Researcher: The target is a HEAT repeat-containing protein from Gammaproteobacteria.

Target sequence: MVRRKDIPKVQNPPAGDGHQVSLIYQDPSMSHADAKRLLGSDTDADVIAALVSIGLNESDGNWAQNICLEYLTHNSEAIIAAAVTSIGHIARRHGVMQTERVFLALESVRHEHPSLEGIVDDTLDDIDALT

Starting binder: MEKEIRIKKAYIKQKNRYIYMLEVAIELLKKEGDDEEIKLKIQFAEYQIYALRQEIKVLEKEIKKLQ

Backbone model:
Amino acid sequence: MVRRKDIPKVQNPPAGDGHQVSLIYQDPSMSHADAKRLLGSDTDADVIAALVSIGLNESDGNWAQNICLEYLTHNSEAIIAAAVTSIGHIARRHGVMQTERVFLALESVRHEHPSLEGIVDDTLDDIDALT
Amino acid sequence: MEKEIRIKKAYIKQKNRYIYMLEVAIELLKKEGDDEEIKLKIQFAEYQIYALRQEIKVLEKEIKKLQ
């Protein structure tokens, strides 16, 4: 029932304020091509940033979900956590696709990574709340 | 209404998790060094955190109006 349109937009500061630094005018998302490039990086920080951007902004929901599912088996728990969180955000933006596959993958993460149980449970709850 | 507040609180929780993950990424970047490329990556992540915090503030105001 809840849609992104039910969350009010952040009100822009007045244009004449003059307090805005150049960072505020930058698009916080990355392009599809930039996200794909950073996913291939050896730097965990780049992969985390890409997964966050994919969850927040990617328009191709099927691709985004498949990418996040692939990263659930990564060696880094920080990367797994980003992928889990993004699956929940993708569900909010695009609806849940491959519902059984998503559920089974999240359950596997919870079993294999007890430290991530809270994030997994929250993500499963977010998916339930959106349906 | 109560359902509407619960949903907005869930959005805040999700955005706070993203903030935490971006903070982890910043700490990883700081460990790699401080050259210009790394500084730009940190700056971008900090801007993402700022944007998420602004969205949380809007959601908090909405919850307050509904109470």

All structures and binding changes here are computed predictions, not measurements.

The first mutant changes binder lysine 13 to arginine and arginine 17 to tyrosine. Both original residues form salt bridges with target Asp122, and Arg17 also touches target Ile119. Should I expect a boost in binding?

Modeller: Yes, a boost is likely, and this becomes the working design. The binder shifts, with Arg13 lying against target Asp122 and pairing with Asp126. Tyr17 contacts target Ile119 and hydrogen-bonds to Asp122. The pair probably suits this partly greasy, partly acidic patch, though their contributions can't be separated.

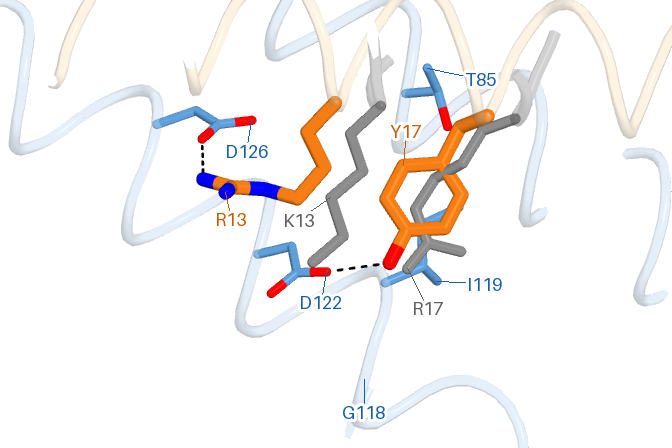
Lysine 13 to arginine and arginine 17 to tyrosine near target Ile119, Asp122 and Asp126, with old side chains gray, new ones orange and target residues blue. Throughout, dashed lines are the polar contacts of just the one model drawn; the text goes by what most predictions agree on, which may be fewer bonds.

Researcher: Binder Tyr11 rests on target His89 and Arg92. True or false: changing tyrosine 11 to serine would cost predicted binding.

Modeller: False; predicted binding is retained, and the working design stays. Serine still touches target Arg92 in a shifted pose, so the ring seems dispensable.

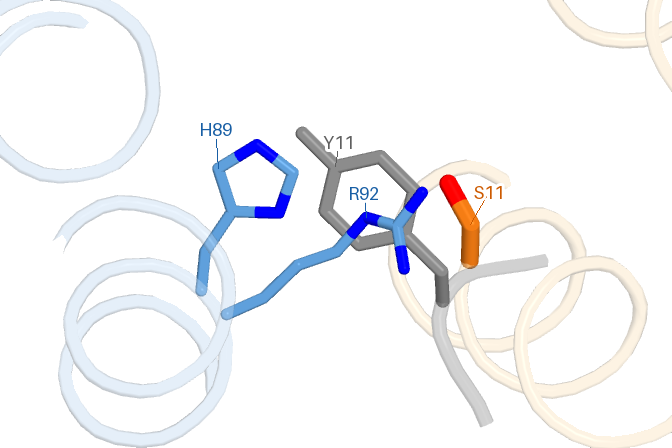
Tyrosine 11 to serine, with target His89 and Arg92.

Researcher: Next come arginine 13 to leucine, at the salt bridge with target Asp126, and glutamate 36 to alanine, which has no steady contact. Is this mutant predicted to bind worse?

Modeller: Yes, far worse, with no reliable placement on the target. Removing a positive charge beside the target's aspartates is the likelier cause, but neither change appears alone.

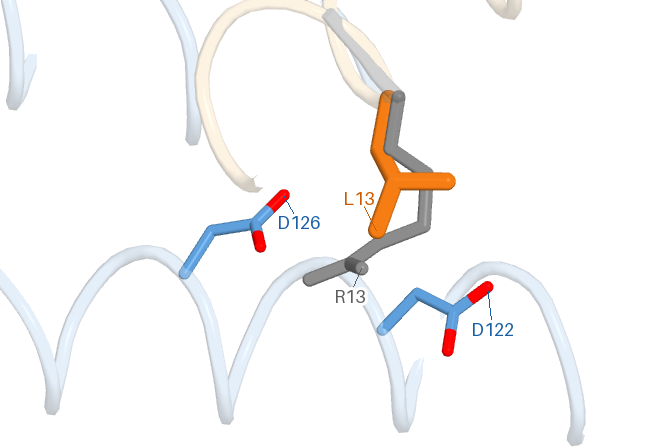
Arginine 13 to leucine, overlaid on the earlier pose, with target Asp122 and Asp126.

Researcher: Binder Tyr17 contacts target Ile119 and Asp122. Does the modelled binding improve with tyrosine 17 to valine?

Modeller: No, it is far worse, and the complex becomes uncertain. Valine presumably lacks the reach and the polar tip that let tyrosine or arginine span both target residues.

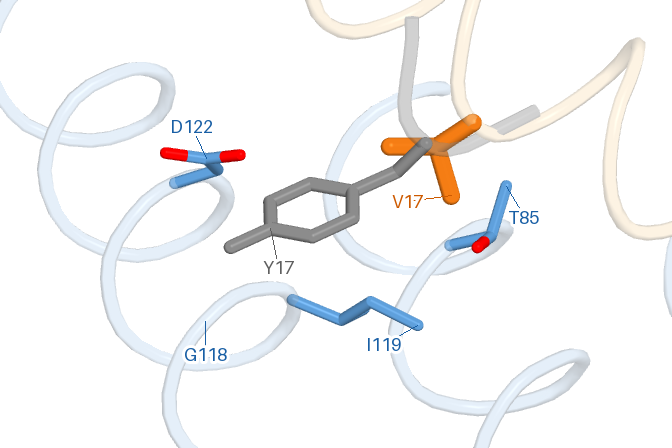
Tyrosine 17 to valine, with target Thr85, Ile119 and Asp122.

Researcher: Binder Met21, in the first helix, sits against target Ala81 and Ala82. Should I expect methionine 21 to histidine to boost binding?

Modeller: Yes, a boost is likely, and we keep it. Histidine preserves those contacts and hydrogen-bonds to target Thr85 and the backbone of Ala81. Its ring apparently fills the space while satisfying polar groups that methionine leaves unpaired.

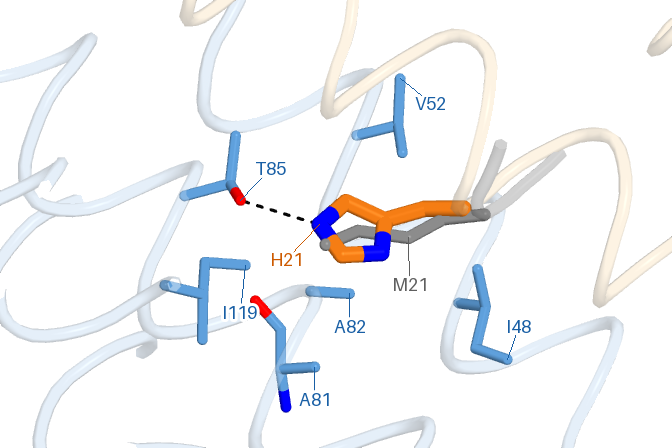
Methionine 21 to histidine, with target Ala81, Ala82 and Thr85.

Researcher: Binder Tyr18 touches target Val52, Leu56, Thr85 and His89 and hydrogen-bonds to Ser86, while binder Glu32 bonds to target Thr43. True or false: tyrosine 18 to leucine with glutamate 32 to lysine would cost predicted binding.

Modeller: False; predicted binding holds, and the working design stands. Leu18 loses target Thr85 and Ser86 but keeps the rest, and Lys32 still bonds to Thr43. The pose moves, and new salt bridges from binder Arg6 and Arg13 to target Asp125 may compensate.

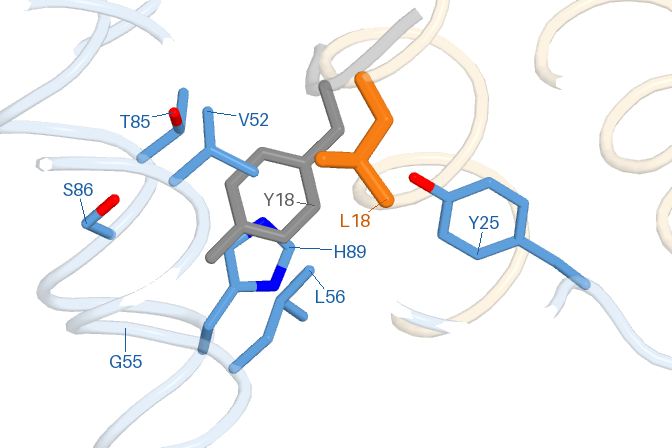
Tyrosine 18 to leucine, with target Val52, Leu56, Thr85, Ser86 and His89.

Researcher: Is the mutant with only tyrosine 18 to phenylalanine, at that same site, predicted to bind worse?

Modeller: Yes, worse. The ring keeps its packing but loses the bond to target Ser86, and a shift brings binder Lys15 near the like-charged target Arg92. The leucine mutant lacks that bond too, so its loss is an incomplete explanation.

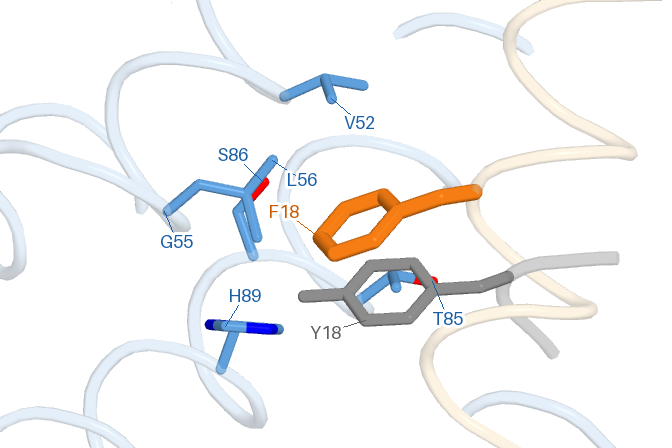
Tyrosine 18 to phenylalanine, with target Val52, Leu56, Ser86 and His89.

Researcher: Binder Tyr17 now also touches target Thr85, and binder Leu29 touches target Ala45. Does the modelled binding improve with tyrosine 17 to valine plus leucine 29 to tyrosine?

Modeller: No, it is far worse, without a dependable pose. Val17 does that by itself, so we learn little about Tyr29.

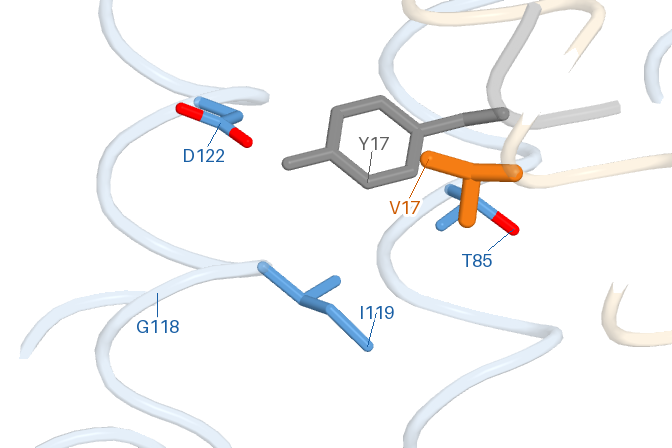
Tyrosine 17 to valine, with target Thr85, Gly118, Ile119 and Asp122.

Researcher: Binder Phe44, in the second helix, contacts target Ile24. Should I expect phenylalanine 44 to isoleucine, together with tyrosine 17 to valine, to boost binding?

Modeller: No, expect a steep decline. Again no convincing complex emerges, and the loss of Tyr17 probably masks whatever Ile44 does.

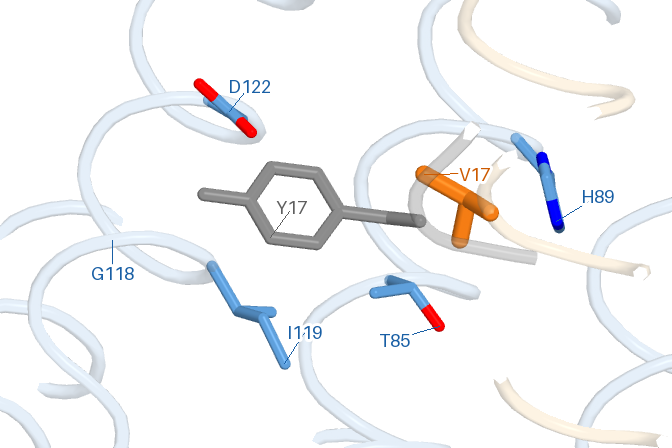
Tyrosine 17 to valine, with target Thr85, His89, Ile119 and Asp122.

Researcher: Binder Ala25 touches target Ala45 and Ile48, while the binder's own Ala45 has no steady contact. True or false: alanine 25 to isoleucine with alanine 45 to tyrosine would cost predicted binding.

Modeller: False; the predicted gain is large, and this is the new working design. Ile25 extends the packing to target Ala49, which Tyr45 only grazes. As the binder resettles, its Arg6 and Arg13 pair with target Asp125, and its His21 gains target Val52 but loses the backbone bond. Better filling of the hydrophobic patch is plausible, though neither change is isolated.

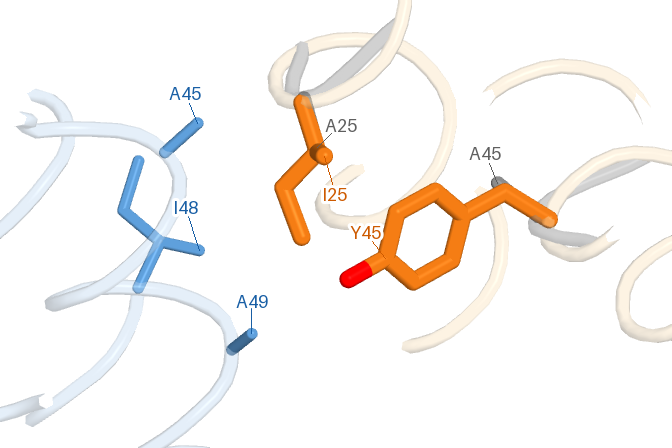
Alanine 25 to isoleucine and alanine 45 to tyrosine, with the old binder overlaid on the new pose, near target Ala45, Ile48 and Ala49.

Researcher: Binder Glu55 leans on target Tyr25. Is the glutamate 55 to methionine mutant predicted to bind worse?

Modeller: No, about equally, so we keep glutamate. Methionine makes no lasting contact, suggesting that this one matters little in the current pose.

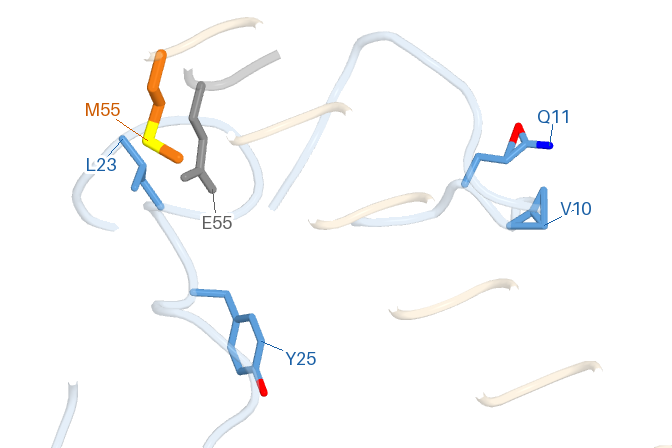
Glutamate 55 to methionine, with target Val10, Leu23 and Tyr25.

Researcher: Binder Tyr11 now touches target Arg92 and Leu130, and binder Tyr20 has no steady partner. Does the modelled binding improve with tyrosine 11 to alanine and tyrosine 20 to methionine?

Modeller: No, it is about the same, and neither is kept. Ala11 just brushes target Arg92, and Met20 brushes Ile119. Binder Ile7 gains a backbone hydrogen bond to target Arg92, which may offset the lost packing.

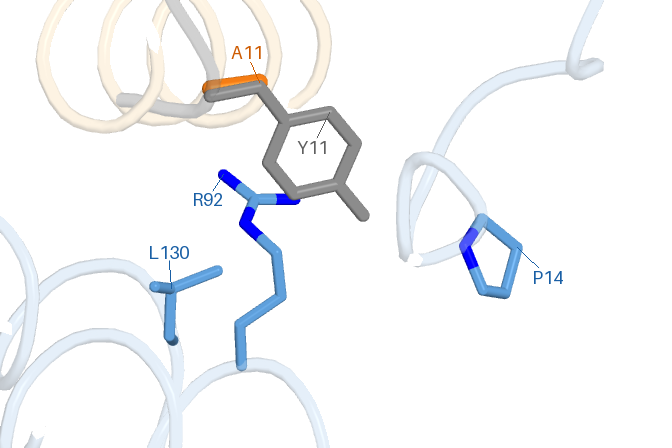
Tyrosine 11 to alanine, with target Arg92 and Leu130.

Researcher: Binder Glu32 now only skims target Thr43. Should I expect glutamate 32 to threonine to boost binding?

Modeller: No, expect no change, and the working design stays. Threonine makes no steady contact, but there was probably little to lose at this edge.

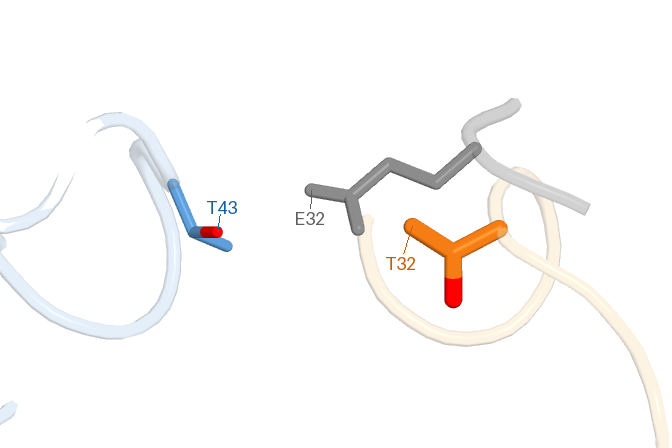
Glutamate 32 to threonine, with target Thr43.

Researcher: Binder Leu59 has no regular contact with the target. True or false: leucine 59 to isoleucine would cost predicted binding.

Modeller: False; predicted binding is retained, and leucine stays. Isoleucine is chemically similar and finds no partner either.

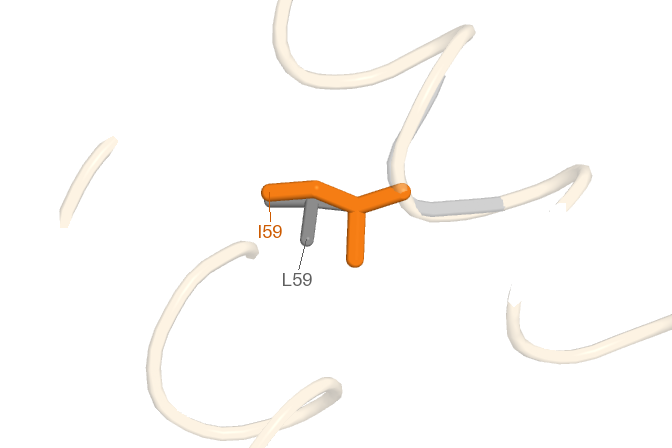
Leucine 59 to isoleucine, with the old binder overlaid on the new pose and no target residue close enough to draw.

Researcher: Binder Ala10 nestles against target Asp126 and Leu130. Is the alanine 10 to tyrosine mutant predicted to bind worse?

Modeller: Yes, worse. Tyrosine adds a hydrogen bond to target Arg92, but the pose shifts and binder Arg6 loses target Asp125, Asp128 and Ala129. The bulky ring seems to cost its neighbour more than it contributes.

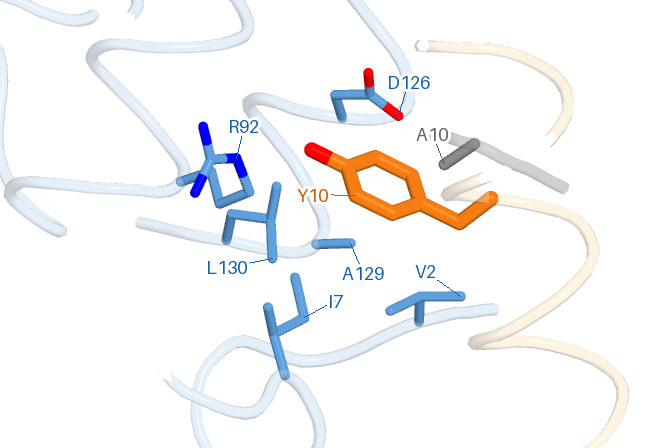
Alanine 10 to tyrosine, with target Arg92, Asp126, Ala129 and Leu130.

Researcher: Binder Tyr11 lies on target Arg92 and Leu130, and binder Tyr17 hydrogen-bonds to target Asp122. Does the modelled binding improve with tyrosine 11 to aspartate and tyrosine 17 to phenylalanine?

Modeller: No, it is worse. Asp11 forms a salt bridge with target Arg92, while Phe17 keeps its packing but cannot hydrogen-bond to Asp122. Since position 11 tolerates serine and alanine, I suspect the missing hydroxyl at 17, though aspartate could contribute.

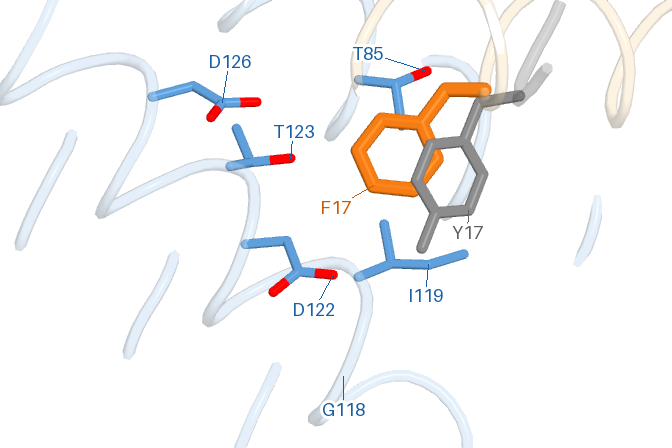
Tyrosine 17 to phenylalanine, with target Thr85, Ile119 and Asp122.

Researcher: Now take lysine 3 to arginine, tyrosine 18 to glutamate, leucine 22 to tyrosine and lysine 57 to alanine. Only Tyr18 has steady contacts, with target Asp27, Val52 and Leu56. Should I expect a boost in binding?

Modeller: Yes, a boost is likely, and all four carry forward. In a shifted pose, Glu18 pairs with target Arg4 and still touches Leu56, while Tyr22 covers target Val52. Binder Arg3 and Ala57 make no steady contact. Adding a charge pair while keeping Val52 covered may explain the gain, but no single change can claim it.

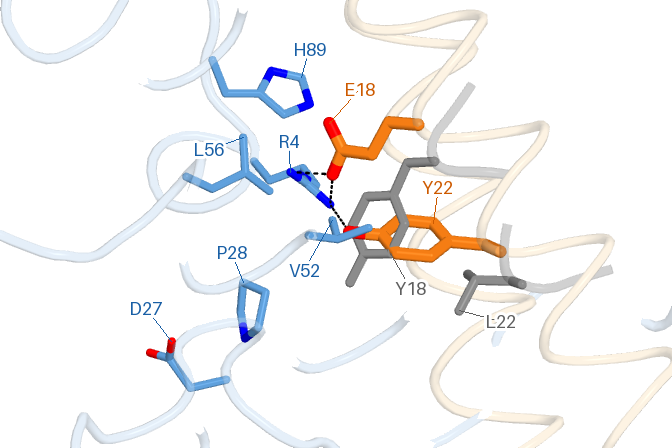
Tyrosine 18 to glutamate and leucine 22 to tyrosine, with target Arg4, Asp27, Val52 and Leu56.

Researcher: Binder Lys15 sits near the like-charged target Arg92, and binder Lys39 has no steady contact. True or false: lysine 15 to serine with lysine 39 to arginine would cost predicted binding.

Modeller: False; predicted binding is retained, and the working design stays. Neither new residue holds on to the target. Any relief from repulsion may be offset elsewhere, as binder Arg6 and Arg13 lose salt bridges to target Asp125, and Arg13 also to Asp122.

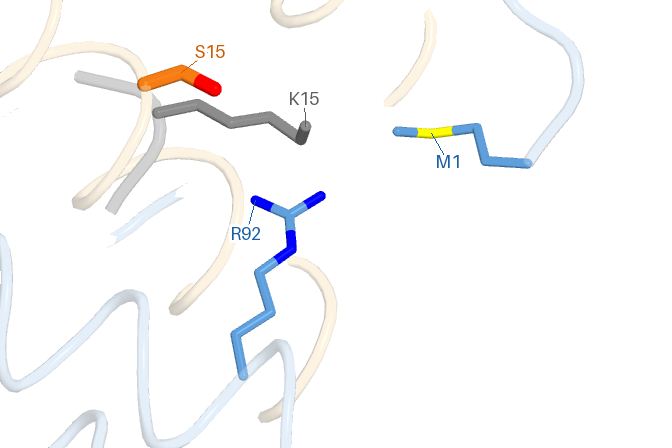
Lysine 15 to serine, with target Met1 and Arg92.

Researcher: Which design comes out best overall?

Modeller: The working design with Arg3, Arg13, Tyr17, Glu18, His21, Tyr22, Ile25, Tyr45 and Ala57. It has a confidently modelled interface and is predicted to bind far better than the start.

Final binder: MEREIRIKKAYIRQKNYEIYHYEVIIELLKKEGDDEEIKLKIQFYEYQIYALRQEIAVLEKEIKKLQ

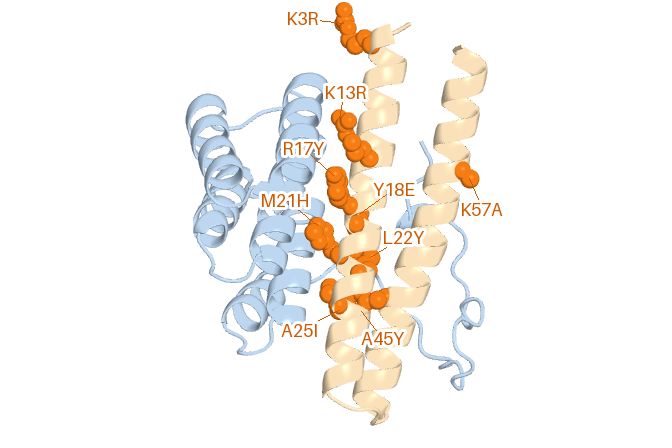
The whole final complex, with the target pale blue, the binder pale orange and side chains that differ from the start as orange spheres.

Researcher: What does this target want from a binder?

Modeller: The predictions favor a first helix that matches each patch it crosses. Binder arginines at 6 and 13 face the target's acidic stretch from Asp122 to Asp128, with a small residue at 10 between them. Tyrosine at 17 spans target Thr85, Ile119 and Asp122, and histidine at 21 both packs and hydrogen-bonds at Thr85. Binder Tyr22, Ile25 and Leu28 cover the largely hydrophobic surface from target Ala45 to Val52. Target Arg4 pairs with binder Glu18 and with Glu55 of the second helix, although several of these choices appear only in combination.

Binder positions 11, 32 and 59 look tolerant. The predictions argue against valine at 17, bulk at 10 and phenylalanine at 18 and, less certainly, against losing the charge at 13 or the hydroxyl at 17.